User: How does a small helical binder grip a surface that mixes exposed aromatic rings with charges of both signs? The target is alpha-ribazole phosphatase from Methylophilaceae.

Target: MNLYLLRHTQPDVAPGICYGQTDLGLAASFDAELQRIRAGLAEVHVDHVHSSPLQRCQRLAAALAAGKVHQDPRLMELDFGEWELQLWETIPRGLVEVWTEDYVQHAPPGGESFFDLQQRAISFFDEVSANNEDLLVVTHAGVIRALLAHALNMQLLDAFRLRVDYGSLSQLELQDGRVTVSAVNRRF

Starting binder: MTHDEAERIVSLLYRRVDALDGLDDADEPEDIVYAVILELSKVLGSAALAVYGELRRKIRAKQ

A model of the two together, with the target as the first chain:
């Protein structure tokens, strides 16, 4: 089976703002980004479309899907808790430094760790892997990195070495219990 | 890195140097890195902060 991981388009948010599960709107560039993604996916055929329920994912998924979009909250971005919608430059540097030292185990205040995110992403992956169907999954960079790191048996602390741009496609191939990463950050 | 990405980083560094007037008494190497990381976060989001964490771990490993 093929699992296509699509990162959402650019959200409507000012540069330098921390966000994760805040339900941001879409940037004015959405229609142009959608046109490029549609063209790039013209030869990609899937049985089902799954999406994060956040609108930047759901609206893209709805525009790409021929039928129903299956929303799954396990596909949401990292919850940055109290840091949500703050400028990175205004968050106390000492708190940011504690978090960046080990963001796998440490959570922003009131948020979740990257380990927590990976566990829910793996739960989704294990569930859908049982069906042997080709899937498009519209989600966030954190989820895509977490699943790629899982497939590669990569330490999660190193997952940001994987570049995942807006509107990019990454691909997992699953066959006979073997997982292959066949694409990372394919841009259109 | 693309040429366009490299030129963008150069532009960010020039803008940050212009803004350094208020940092005279800071721990200059780490303070400069953090300032650049904050500018990169405007493009790379939280991925820039992960780079900062990695750079700090490398610096401590040399001490």
């Amino acid at each position: 089976m093929n699992l296509y991981l699509l990162r959402h388009t650019q959200p409507d948010v000012a540069p330098g703002i921390c966000y994760g599960q805040t339900d941001l709107g879409l940037a004015a560039s959405f229609d142009a980004e959608l046109q490029r993604i549609r063209a790039g996916l013209a030869e990609v055929h899937v049985d089902h479309v799954h999406s994060s329920p956040l609108q930047r994912c759901q609206r893209l998924a709805a525009a790409l899907a021929a039928g129903k979009v299956h929303q799954d909250p396990r596909l949401m971005e990292l919850d940055f808790g109290e840091w949500e919608l703050q400028l990175w430059e205004t968050i106390p540097r000492g708190l940011v430094e504690v978090w960046t030292e080990d963001y796998v185990q440490h959570a922003p205040p009131g948020g979740e760790s990257f380990f927590d995110l990976q566990q829910r992403a793996i739960s989704f992956f294990d569930e859908v892997s049982a069906n042997n169907e080709d899937l498009l999954v519209v989600t966030h960079a954190g989820v895509i990195r977490a699943l790629l790191a899982h497939a590669l048996n990569m330490q999660l602390l190193d997952a940001f070495r994987l570049r995942v741009d807006y509107g990019s496609l990454s691909q997992l191939e699953l066959q006979d219990g073997r997982v292959t990463v066949s694409a990372v950050n394919r841009r259109f | 890195m693309t040429h366009d990405e490299a030129e963008r980083i150069v532009s960010l560094l020039y803008r940050r140097v212009d803004a350094l007037d208020g940092l005279d008494d800071a721990d200059e190497p780490e303070d400069i890195v953090y300032a650049v990381i904050l500018e990169l976060s405007k493009v790379l989001g939280s991925a820039a902060l992960a780079v900062y964490g990695e750079l700090r771990r490398k610096i401590r490993a040399k001490q």

Expert: It has to cover the rings while giving buried charges a partner. Every structure and binding effect discussed here is computed, not measured.

User: Replacements are always in the binder, and its contacts are with target residues. I'm thinking about R60->M, where the arginine in helix 3 forms a salt bridge with E101. Worth it?

Expert: Probably not; binding is predicted to fall. M60 finds no lasting contact, presumably because a neutral side chain offers the glutamate little.

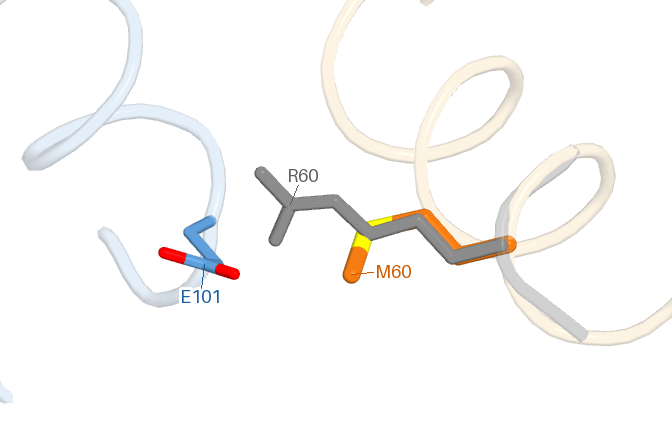
R60->M near target E101, with old side chains gray, new ones orange and target residues blue. In every panel, a dashed line is a polar contact in that particular model; the text follows the consensus of the predictions, so the two can differ.

User: In helix 3, A47 touches F160, and R56 lies against E97 and pairs with its charge. Would I regret ordering A47->V/R56->Y?

Expert: Probably; predicted binding gets far worse, with no reliable placement on the target. Crowding at F160 or the lost charge could be responsible.

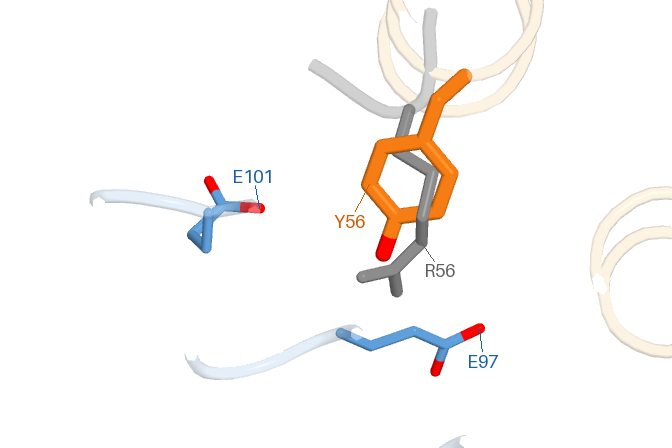
R56->Y overlaid on the lead's pose, with target E97 and E101.

User: K42 in helix 2 rests on P15, and E54 in helix 3 bridges to R161. Is K42->I/E54->Q stronger than the current lead?

Expert: No, it is predicted to be much weaker, and its position is uncertain. Both replacements remove a charge, so neither can be singled out.

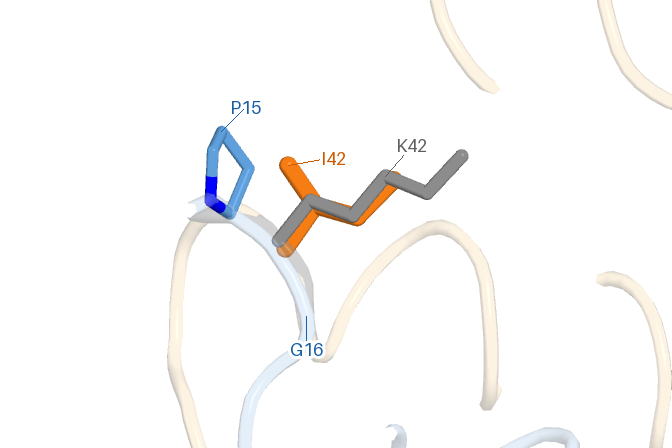
K42->I beside target P15 and G16.

User: Does A50->L hurt or help? That helix 3 alanine sits against Y103 and F160.

Expert: Neither, by prediction, so the lead stands. Leucine keeps those neighbors and reaches W99. This aromatic patch seems to have room without rewarding the bulk.

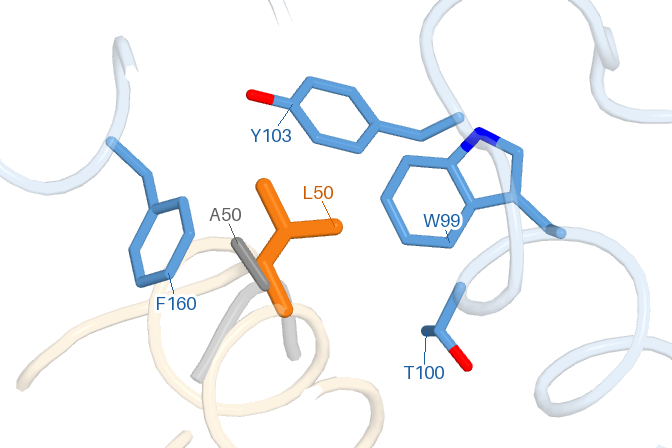
A50->L among target W99, T100, Y103 and F160.

User: Y52 in helix 3 hydrogen-bonds to R93 and E97, and E54 pairs with R161. Does binding drop with Y52->H/E54->Q?

Expert: Yes, sharply in the prediction, and no dependable pose emerges. Histidine may be too short for tyrosine's bonds, while glutamine cannot form a salt bridge.

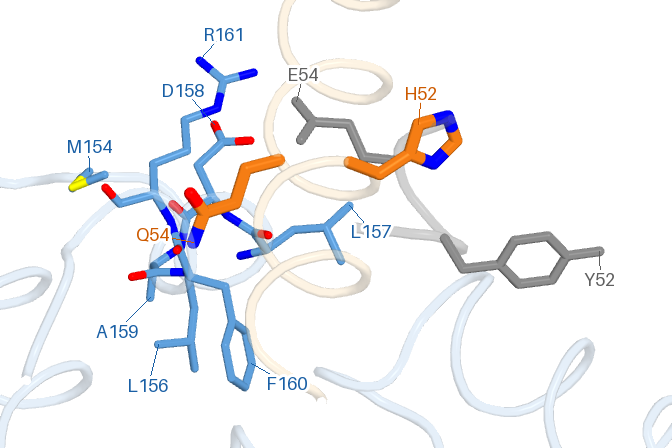
Y52->H/E54->Q overlaid on the lead's pose, with target L157, D158, F160 and R161.

User: Is Y52->R/R56->H worth it? Both original residues engage E97, and Y52 also bonds to R93.

Expert: Probably not; a large loss is predicted, with the binding geometry unresolved. Arginine might repel R93, and mostly neutral histidine is a poor substitute beside E97.

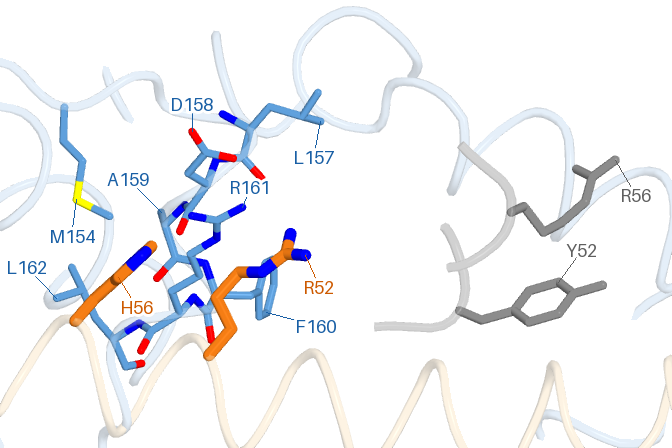
Y52->R/R56->H overlaid on the lead's pose, with target L157, D158, F160 and R161.

User: S41 in helix 2 touches W88. Would I regret S41->N?

Expert: Probably; modelled binding gets worse. Asparagine adds a hydrogen bond to W88, but binder S46 shifts from W88 to F160, and Y52 loses its bond to R93. The larger side chain may nudge the interface out of register.

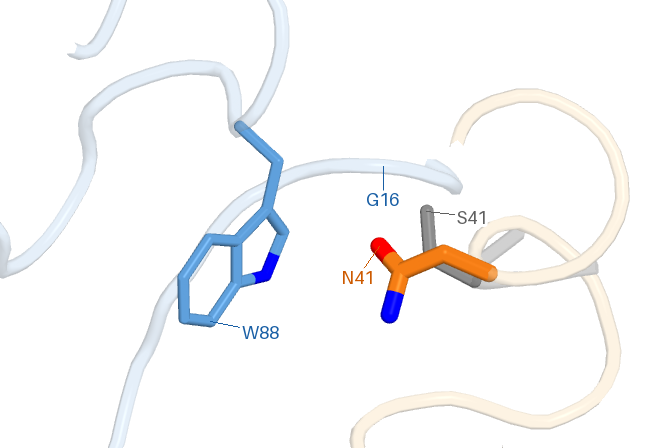
S41->N beside target G16 and W88.

User: Y34 in helix 2 leans on R93. Is Y34->M a stronger binder?

Expert: No, it is expected to be far weaker, with no trustworthy pose. A flat ring probably supports arginine better than a flexible chain does.

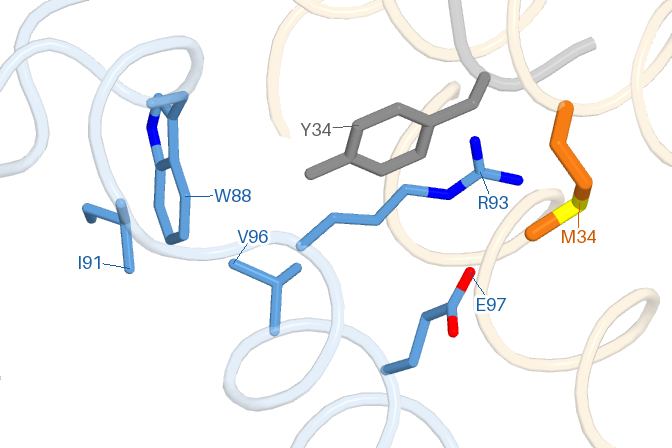
Y34->M overlaid on the lead's pose, with target W88, R93 and E97.

User: Back at the arginine paired with E101, does R60->E hurt or help?

Expert: It hurts badly in the prediction, leaving the docking uncertain. Methionine only removed an attraction, whereas glutamate likely adds repulsion.

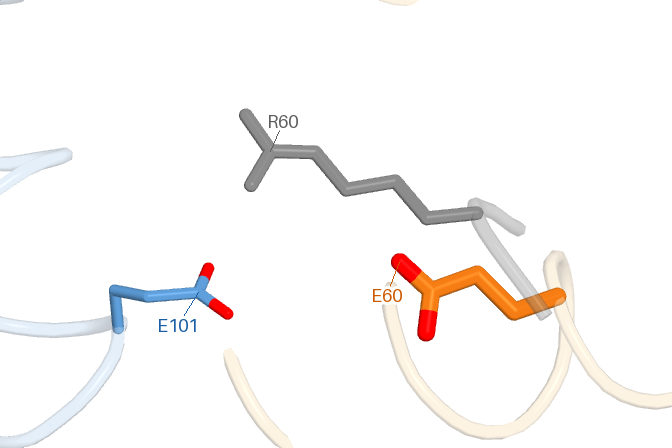
R60->E overlaid on the lead's pose, with target E101.

User: L49 in helix 3 contacts W88 and V96. Does binding drop with L49->M?

Expert: No, predicted binding climbs, and this mutant becomes the current lead. M49 keeps W88 but leaves V96, while binder H3 settles against R163. Flexible methionine may let the helices seat better, though the contacts don't establish that.

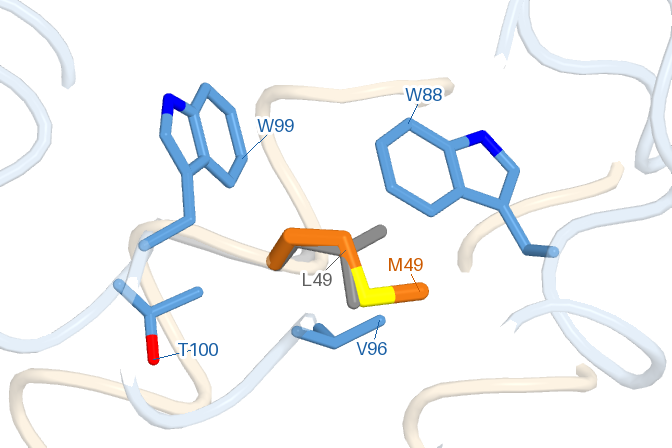
L49->M among target W88, V96, W99 and T100.

User: E7 in helix 1 grazes R163, and A47 meets F160. Is E7->K/A47->R worth adding?

Expert: Probably not; predicted binding falls steeply, and no pose is convincing. Lysine could repel R163, or arginine could be too large beside F160.

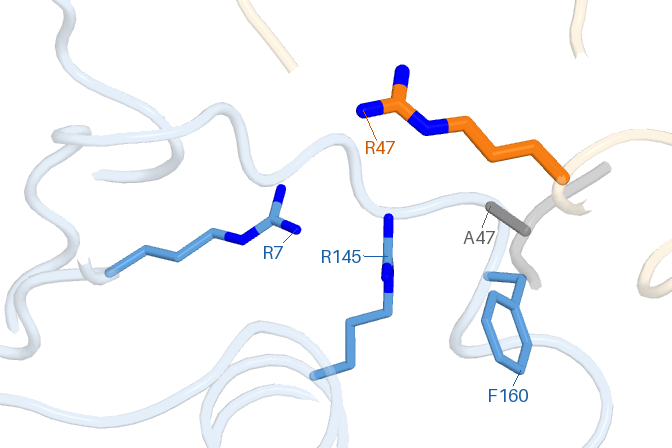
A47->R overlaid on the lead's pose, with target R7, R145 and F160.

User: Would I regret E7->Y/S11->A? E7 only skims R163, and S11, also in helix 1, has no steady partner.

Expert: No, it improves predicted binding, and both replacements join M49 in the current lead. Y7 lies against R163, and binder H3 moves from R163 to Y166. A11 makes no lasting contact. Ring stacking on arginine could help, as could alanine's preference for helices, but their shares are unknown.

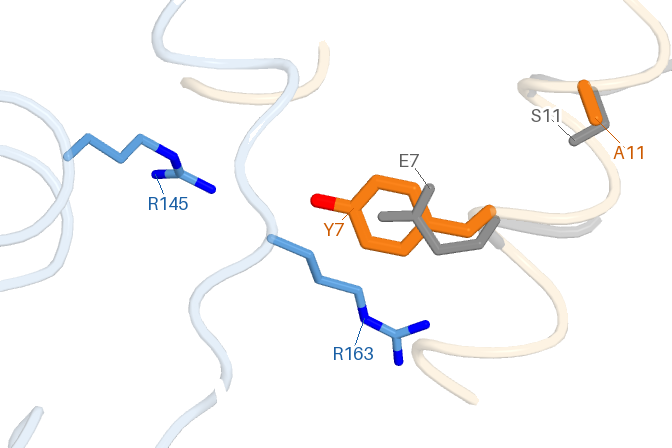
E7->Y/S11->A near target R145 and R163.

User: With H3 against Y166 and Y34 against R93, is H3->F/Y34->L stronger?

Expert: No, much weaker by prediction, and its placement is doubtful. Losing the ring at 34 would fit the methionine result, though F3 may contribute.

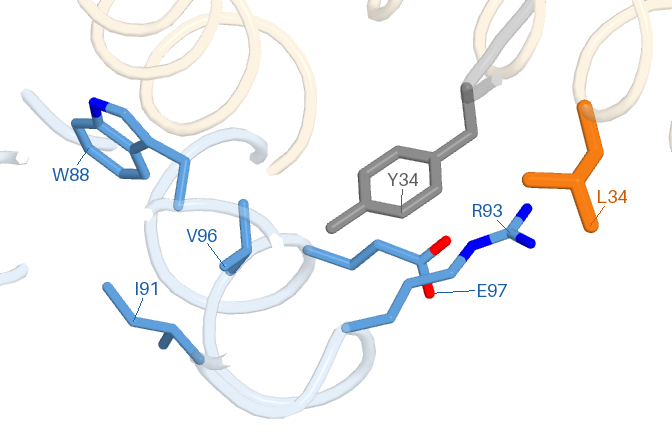
Y34->L overlaid on the lead's pose, with target W88, R93 and E97.

User: Y7 covers R163, and K42 meets P15. Does Y7->R/K42->L hurt or help?

Expert: It hurts predicted binding greatly. L42 still touches P15, but R7 has no stable partner. Binder H3 loses Y166, D4 loses its salt bridge to R187, and S46 loses F80. Repulsion from R163 may dislodge helix 1, although leucine's effect isn't separated.

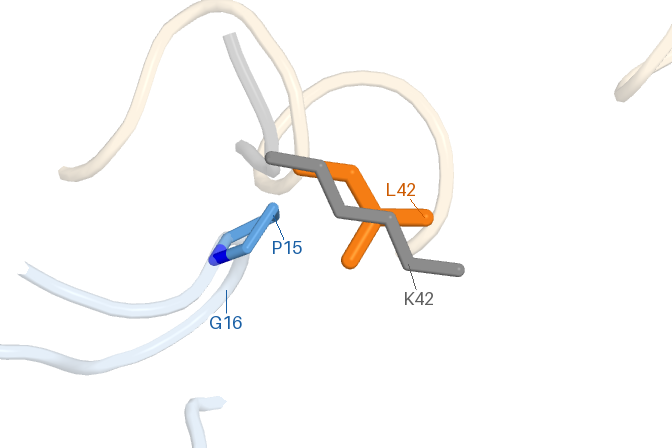
K42->L beside target P15 and G16.

User: Does binding drop with Y7->H/Y52->M? Those tyrosines engage R163 and the R93/E97 pair, respectively.

Expert: Yes, the computed binding drops. H7 still meets R163 and M52 touches E97, but the hydrogen bonds from 52 vanish, and binder R56 approaches the like-charged R93. The missing hydroxyl is a plausible cause, as is the smaller ring at 7.

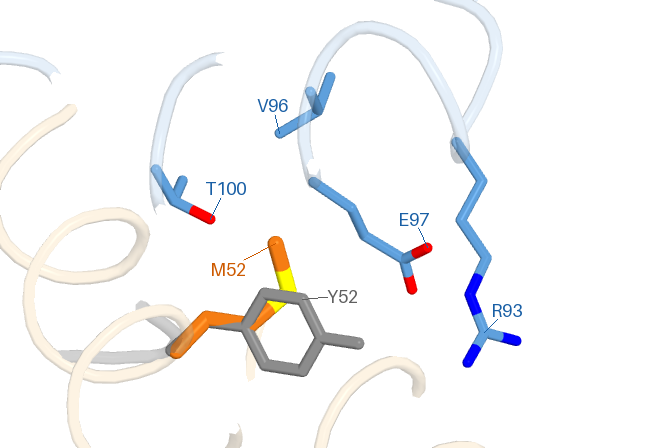
Y52->M among target R93, V96, E97 and T100.

User: D18 in helix 1 has no regular contact, and loop residue G45 brushes W88. Is D18->E/G45->D worth it?

Expert: Probably not; a large fall is predicted, without a credible pose. Aspartate might strain the turn or crowd W88, but E18 cannot be excluded.

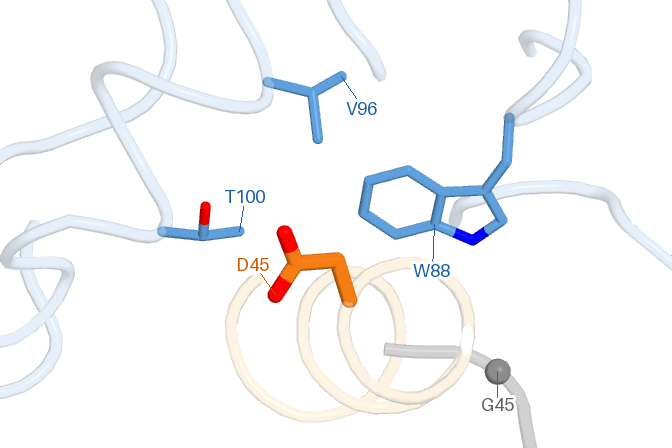
G45->D overlaid on the lead's pose, with target W88, V96 and T100.

User: Which design comes out best overall?

Expert: The one carrying E7->Y/S11->A/L49->M, which has a confidently modelled interface and is predicted to bind far better than the start.

Final binder: MTHDEAYRIVALLYRRVDALDGLDDADEPEDIVYAVILELSKVLGSAAMAVYGELRRKIRAKQ

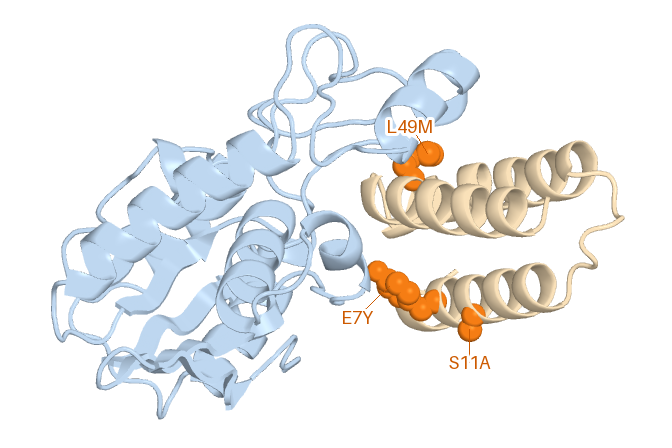
The final complex, with the target pale blue, the binder pale orange and the changed side chains as orange spheres.

User: So what does this target want from a binder?

Expert: The predictions favor methionine at binder position 49 and small serine at 41 against target W88, alongside L38. Near target F160, alanine or leucine serves at 50, while larger residues at 47 appear only in weaker double mutants.

They also favor tyrosines beside the target's arginines: Y34 against R93, Y52 bonding to R93 and E97, and Y7 against R163. Only the first is tested alone.

Charges in the best model are largely complementary. Binder D4 meets R163 and R187, D31 meets R93, E54 meets R161, and R56 meets E97 and E101. Arginine is also preferred at 60, although its salt bridge is absent from the final model.

The predictions argue against an acid at 60 and against losing the ring at 34. More tentatively, they disfavor positive charge at 7 and replacing G45 or K42.